# Antibody variants against glycine cleavage system H protein

Our target is glycine cleavage system H protein: MNIPDNLRYTKDHEWIKLLEDGLTALVGITDFAQSELGDIVFVETKPVGTKVAAHGTFGTVEAVKTVADLFAPAAGEIVEVNAGLDDAAIVNSDPYNEGWIVKMKLDNPADVEALLSPADYSALIGE

We start from this antibody Fv, its heavy chain (HC) and light chain (LC) each numbered sequentially: VH: EVTLKESGPALVKPTQTLTLTCTFSGFSATSSSKSVGWIRQPPGKALEWLANIYRNDAKPYNPSLKNRLTISKDTSKNQVVLTMTNMDPVDTATYYCARLYLLYMVVWGQGTMVTVSS VL: DIQMTQSPSSLSASVGDRVTITCLASEDINDRLAWYQQKPGKAPKLLIYADGTLQSGVPSRFSGSGSGTDYTLTISSLQPEDFATYYCQQSYEVPLTFGGGTKVEIK

Here is the predicted structure of the unmutated complex.
């Protein structure tokens, strides 16, 4: 399982990357999550402008065998949705780069540091 | 407005192959957000899911029937086709097609009754 | 496969009564539960999805609740047009599975 060292993680298998402006972040699902879900056929998010609480649902992933909710790693507002998700398979093939799902403007960017480190996430999924 | 309508034979003999067509309107077969599926209901009995088909041609089947089922689509005609081989009297049922969203059956066709007998 | 056990199989009630129908899943389905209404000779109609979300156009006397494995459909004040059979369905994983149905008869 690939677990990049420049990200923070949740126990719900989302990743978050604070961007260079220190205010916005990209959010997606981990390599572990996409492997457990199998082939992803559809990703839906709440619209741009939606405010979401920490652990609040920001979207849904439909895979061939199941459906899963997407939870926000930190509180904020959705400011961009990845237009590349029209091809939902990018979440399977490139979950950490092309497969990002939303960009959020965080209410408190410092909350990212409280999330799971790569080492803590690796321990969570038994790696 | 989304509508779906099933068509096919009302009577099939044992061992024959059933072919059902779902013709739909109000959405494109190329729409990415939803799937079309088939469900059947034997007279007086519960509903049984058969198969879905997605825009990307993913085709999950009920594993208890997967050897007998084939689902396909014709995007130019807004049609989904279900083929079920080796029909038996226990397969007598009303067959429905439906539009699914997140695996909920949000719009149903009216259904078509298929009787399997000699 | 996830088995859905629905109870009761039938009930009789008067107009204005509160009616409850239960659905038990064989394993946790994470609130991914739908309720359908089916009148004789007609196709099923979605009433409730995601456990408690009403489909557009469904009267507010219908409600869903529950979590984990235990789910309930409630009709707060039964109306004559509510004579039907009700089915639950889990949408958590394929194969999609339905409860056995509950036939509601109006006295």
């Amino acid at each position: 399982m690939n677990i990049p060292d420049n990200l923070r993680y949740t126990k719900d298998h989302e990743w978050i990357k604070l961007l260079e402006d220190g205010l916005t972040a990209l959010v997606g699902i981990t390599d572990f999550a996409q492997s457990e879900l199998g082939d992803i056929v559809f990703v839906e998010t709440k619209p741009v402008g939606t405010k979401v609480a920490a652990h609040g649902t920001f979207g849904t992933v439909e895979a061939v065998k199941t459906v899963a909710d997407l939870f926000a790693p930190a509180a904020g507002e959705i400011v961009e949705v990845n237009a590349g998700l029209d091809d939902a398979a990018i979440v399977n093939s490139d979950p950490y780069n092309e497969g990002w799902i939303v960009k959020m403007k965080l209410d408190n960017p410092a909350d990212v540091e409280a999330l799971l480190s790569p080492a803590d996430y690796s321990a969570l999924i038994g790696e | 407005e989304v509508t779906l309508k099933e068509s096919g034979p009302a009577l099939v003999k044992p061992t024959q192959t059933l072919t059902l067509t779902c013709t739909f309107s109000g959405f494109s077969a190329t729409s990415s957000s939803k799937s079309v599926g088939w469900i059947r209901q034997p007279p007086g009995k519960a509903l049984e899911w058969l198969a879905n088909i997605y825009r990307n041609d993913a085709k999950p089947y009920n594993p208890s029937l997967k050897n007998r089922l084939t689902i396909s689509k014709d995007t130019s005609k807004n049609q989904v086709v279900l083929t079920m081989t080796n029909m038996d009297p226990v397969d007598t049922a009303t067959y429905y097609c439906a539009r699914l969203y997140l695996l909920y059956m949000v719009v149903w066709g009216q259904g078509t009754m298929v009787t399997v007998s000699s | 496969d996830i088995q859905m056990t629905q109870s009761p199989s039938s009930l009789s009630a008067s107009v204005g009564d509160r009616v409850t129908i239960t659905c038990l899943a064989s394993e946790d389905i994470n609130d991914r539960l739908a309720w359908y209404q089916q009148k004789p000779g007609k196709a099923p109609k979605l009433l409730i999805y995601a456990d408690g979300t009403l489909q557009s156009g469904v009267p507010s006397r219908f409600s869903g609740s529950g979590s984990g494995t235990d789910y309930t459909l409630t009709i707060s004040s039964l109306q004559p047009e509510d004579f039907a059979t009700y089915y639950c369905q889990q949408s958590y994983e394929v194969p999609l599975t339905f409860g056995g149905g509950t036939k509601v008869e109006i006295k």

Every structure and binding outcome here is computed; none is measured.

## 1. HC Y54L/Y101R

We begin with HC Y54L/Y101R, a poorer predicted binder than the start. HC Y54 rests against target V41 and hydrogen-bonds to target E62; leucine touches target V41 and V64 but cannot make that bond. Arginine at HC 101 turns a hydrogen bond with target E44 into a salt bridge, while HC R55 loses its bridge to target D86. The lost polar contacts may outweigh the new one.

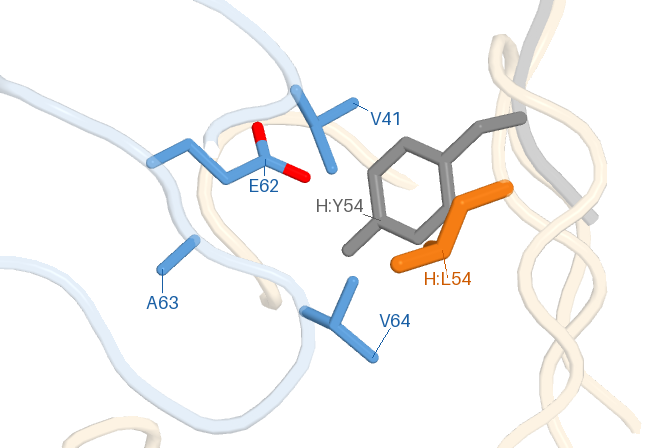
HC Y54L, with the old side chain gray, the new one orange, and target V41, E62, A63 and V64 blue. In every panel, a dashed line is a polar contact in that particular model; some don't hold up in repeat predictions, and the text doesn't count them.

## 2. HC S33G/L102Y

Back on the starting design, HC S33G/L102Y gives a far poorer predicted binder. Both original residues lie against target F42, and the leucine also meets target T60. Tyrosine may be too bulky there, or glycine may loosen its loop, but without a reliable model of this complex we can only guess.

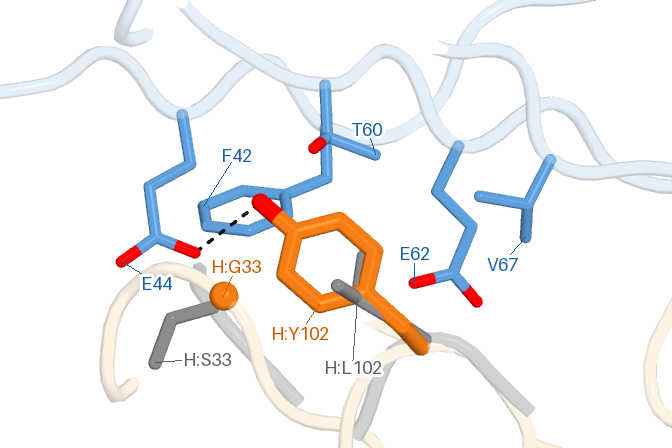
HC S33G/L102Y with target F42, E44, T60, E62 and V67.

## 3. HC S32I and LC V94K

Pair HC S32I with LC V94K, and we get a poorer predicted binder than the start. Yet locally things look attractive. The isoleucine reaches target D86, and the lysine keeps the backbone bond to target K65 while bridging to target E62 and bonding to the backbone of target A63 and V64. The cost may lie elsewhere: HC S33, R55 and P60 lose their contacts with target F42, D86 and V64, respectively.

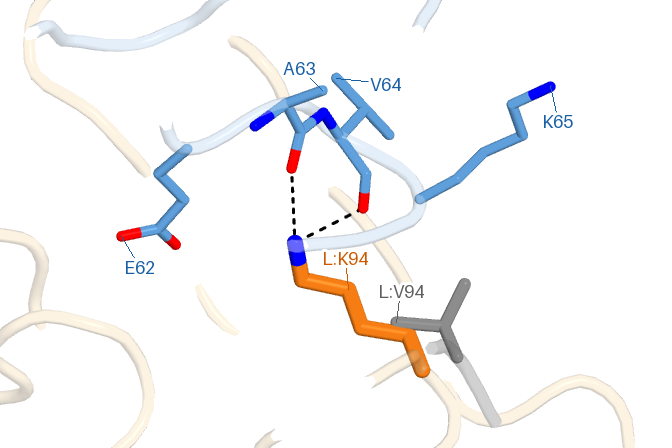
LC V94K with target E62, A63, V64 and K65.

## 4. HC S33M/L102N and LC Y92S

HC S33M/L102N with LC Y92S is also a poorer predicted binder than the start. Methionine loses the serine's contact with target F42. Asparagine hydrogen-bonds to target T60 but also leaves F42, which HC K34 now touches. LC 92 keeps its backbone bond to target T66. Poorer coverage of the target's aromatic ring is a plausible cause.

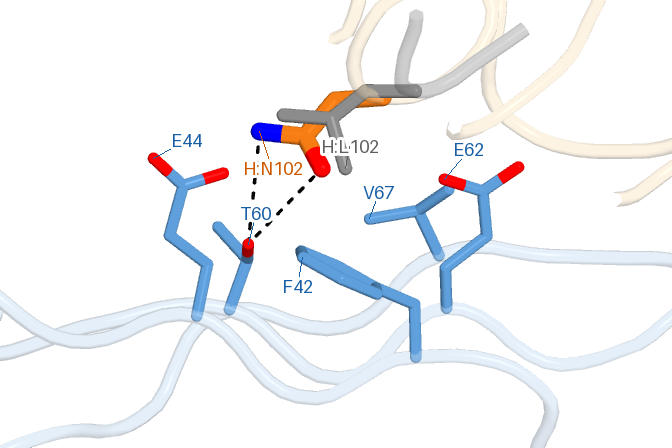
HC L102N with target F42, T60 and V67.

## 5. HC Y54N/L102A

Next comes HC Y54N/L102A, a far poorer predicted binder, so the start remains the current lead. We have no trustworthy placement for this variant. Both replacements shrink side chains that together covered target V41, F42, T60 and E62, perhaps leaving too little surface against those strands.

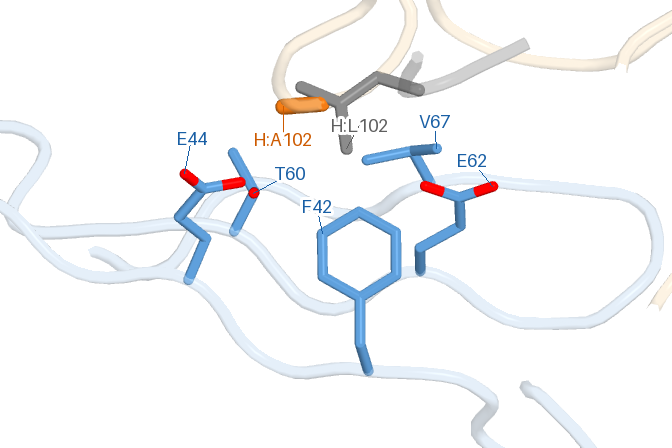
HC L102A with target F42, T60 and E62.

## 6. LC N30H/R32K

LC N30H/R32K is a better predicted binder and becomes the current lead. Like the arginine before it, LC K32 lies against target V67, but it adds a salt bridge to target D69. Elsewhere, HC Y101 picks up target F42, and LC E93 meets target T66. LC 30 has no stable contact before or after, so the lysine is the likelier contributor, though we never see it tested alone.

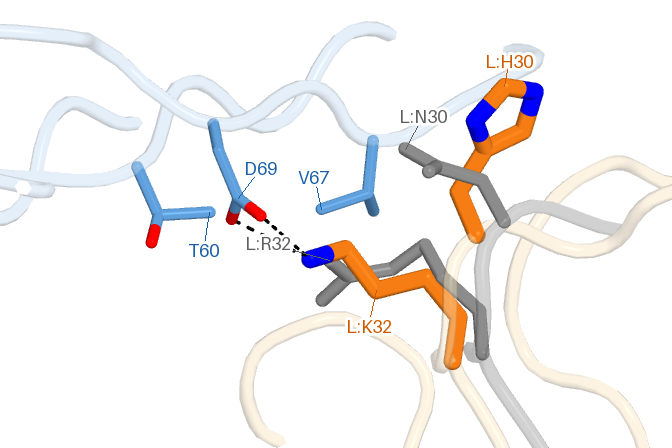
LC N30H/R32K with target T60, V67 and D69.

## 7. HC Y54K/Y101H and LC S91A

Adding HC Y54K/Y101H and LC S91A yields a better predicted binder, and we carry all three forward. At HC 54, lysine stays against target V41, upgrades the hydrogen bond with target E62 to a salt bridge, and bonds to the backbone of target A63. A hydrocarbon stem with a positive tip seems suited to a hydrophobic patch beside an acid.

At HC 101, histidine preserves the contact with target F42 and the hydrogen bond to target E44. LC 91 only grazes target V67 either way. We cannot divide the credit among these replacements.

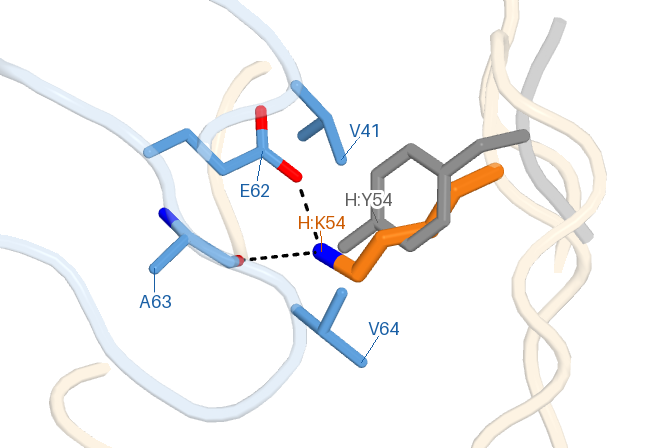
HC Y54K with target V41, E62, A63 and V64.

## 8. LC K32A/E93I

Against this new lead, LC K32A/E93I is a far poorer predicted binder. Its bound arrangement is uncertain, but alanine cannot supply the lysine's salt bridge to target D69 and offers less surface to target V67. Isoleucine might also disturb the contact between LC 93 and target T66.

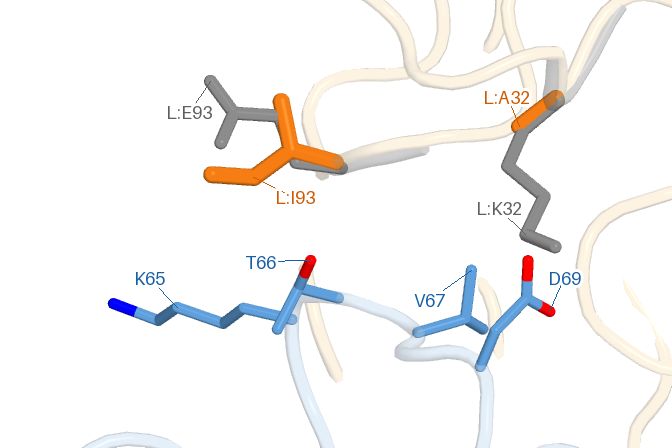
LC K32A/E93I laid onto the earlier design's pose, with target K65, T66, V67 and D69.

## 9. LC Y92S/E93F

With LC Y92S/E93F, we have a poorer predicted binder than the current lead. Serine keeps the tyrosine's backbone hydrogen bonds to target T66 and V67, and phenylalanine touches T66 as glutamate did. The contacts do not explain this result.

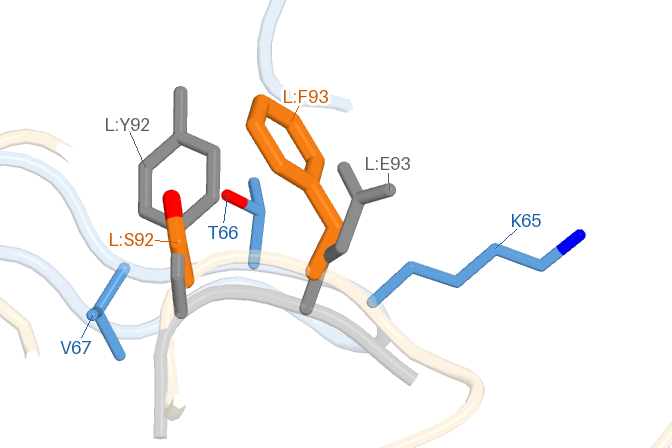
LC Y92S/E93F with target K65, T66 and V67.

## 10. HC S32Y and LC E93D

HC S32Y with LC E93D likewise makes a poorer predicted binder. The serine only brushes target F42, and tyrosine finds no lasting contact. Aspartate keeps the charge at LC 93 but is one carbon shorter and largely loses target T66, so reach may matter here.

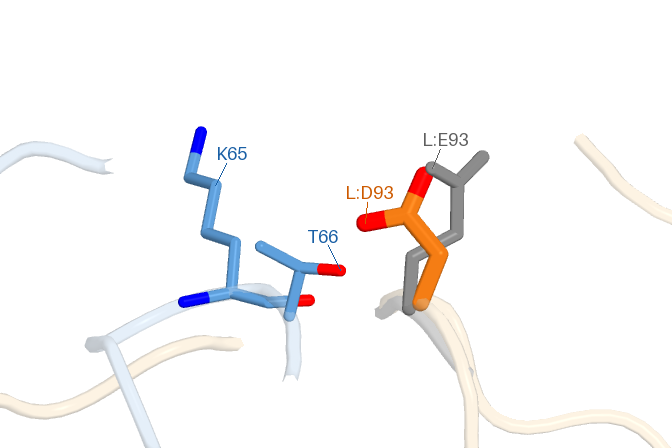
LC E93D with target K65 and T66.

## 11. HC R55E/L102G and LC Y92F

Now take HC R55E/L102G with LC Y92F: a far poorer predicted binder than the current lead. HC 55 loses its hydrogen bond to the backbone of target D86 and brings a negative charge toward an acidic surface. Glycine gives up the leucine's close fit against target F42, T60 and E62. LC F92 retains the backbone bonds, so suspicion falls on the HC replacements.

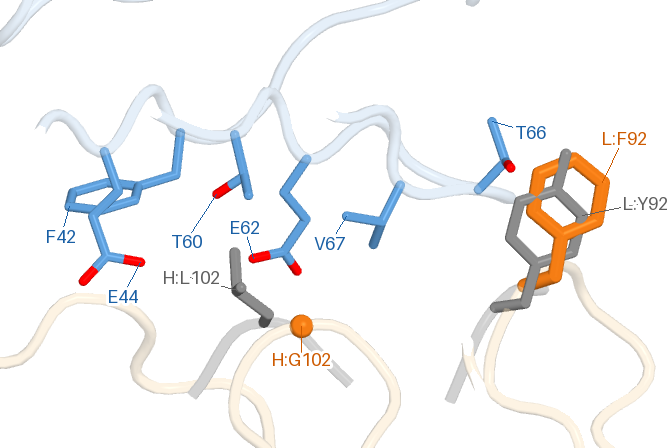
HC L102G and LC Y92F with target F42, T60, E62, T66 and V67.

## 12. HC N56M and LC K32Y

A far poorer predicted binder also results from HC N56M with LC K32Y. In the current lead, HC N56 touches target V41 and LC K32 pairs with target D69. No dependable complex emerges for the variant. Losing the positive charge would fit variant 8, although methionine may contribute too.

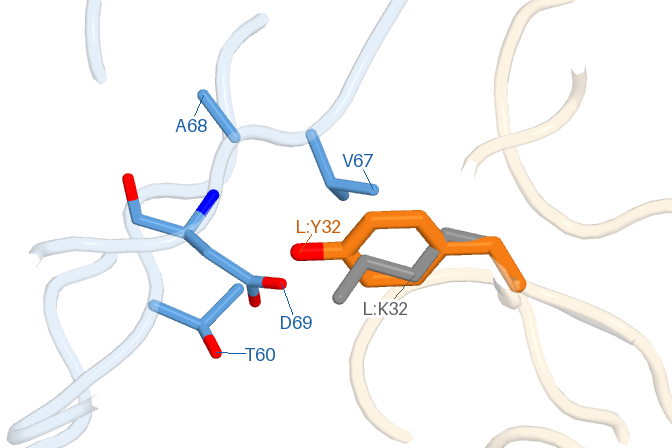
LC K32Y laid onto the earlier design's pose, with target T60, V67, A68 and D69.

## 13. HC K34F/L103K

HC K34F/L103K gives a better predicted binder and takes over as the current lead. HC K103 keeps the leucine's contacts with target T66 and V67, adding a salt bridge to target E62 and hydrogen bonds to the backbone of target A63 and V64. HC R55 regains its bridge to target D86, while HC K54 and A58 slip away from target V64.

Recall that LC K94 reaches the same polar groups in variant 3 and fares worse, so where the lysine comes from may matter. HC 34 makes no persistent contact in either form, but we cannot exclude an indirect effect.

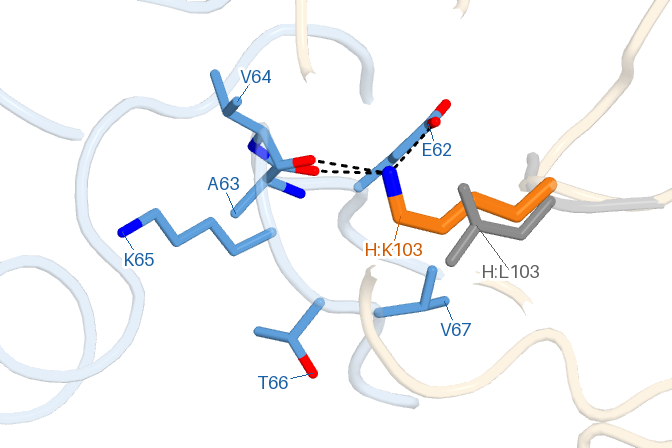
HC L103K with target E62, A63, V64, T66 and V67.

## 14. HC S32F/H101N

Built on that lead, HC S32F/H101N is a far poorer predicted binder. It cannot be placed convincingly on the target, so we reason from the old contacts. Phenylalanine may crowd the spot where serine skims target V41, F42 and D86. Asparagine may fail to span target F42 and E44 as histidine does.

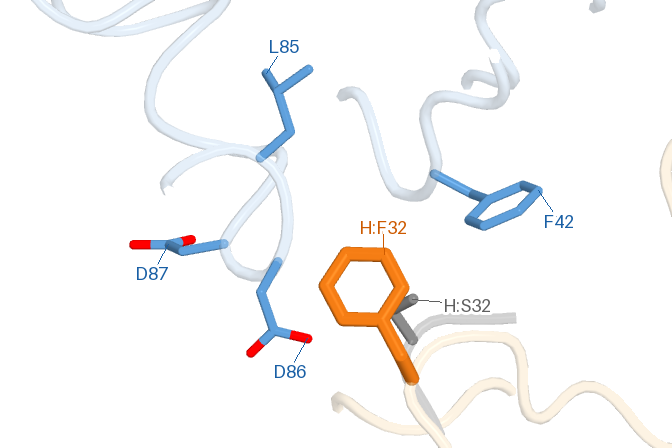
HC S32F laid onto the earlier design's pose, with target F42, L85, D86 and D87.

## What this target wants

Our best design is variant 13, a far better predicted binder than the start, with a confidently modelled interface. It carries HC K34F/Y54K/Y101H/L103K and LC N30H/R32K/S91A.

Here is its sequence: VH: EVTLKESGPALVKPTQTLTLTCTFSGFSATSSSFSVGWIRQPPGKALEWLANIKRNDAKPYNPSLKNRLTISKDTSKNQVVLTMTNMDPVDTATYYCARLHLKYMVVWGQGTMVTVSS VL: DIQMTQSPSSLSASVGDRVTITCLASEDIHDKLAWYQQKPGKAPKLLIYADGTLQSGVPSRFSGSGSGTDYTLTISSLQPEDFATYYCQQAYEVPLTFGGGTKVEIK

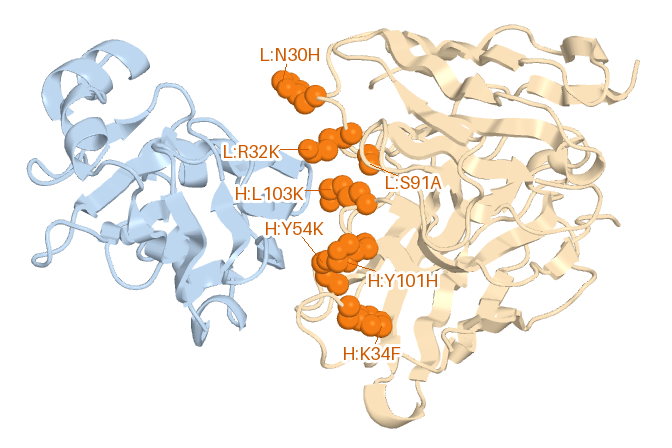
The final complex, with the target pale blue, the binder pale orange, and side chains that differ from the start as orange spheres.

So what do we take away? The predictions favor long, positive side chains facing the target's acids: lysines at HC 54 and HC 103 for target E62, lysine at LC 32 for target D69, and arginine at HC 55 for target D86. The lysines also lie against target V41 or V67.

Around target F42, they favor a small serine at HC 33, a hydrophobic leucine at HC 102, and a ring at HC 101 that can hydrogen-bond to target E44. Along target K65 to V67, they favor keeping LC Y92 and V94, which bond through their backbones, with LC E93 between them.

Because the replacements come in groups, our cautions are inferences. The predictions disfavor bulk at HC 32, every tested substitute for HC L102, and loss of the positive charge at LC 32 or HC 55. They also suggest that a new salt bridge is a poor trade when existing contacts are lost around it.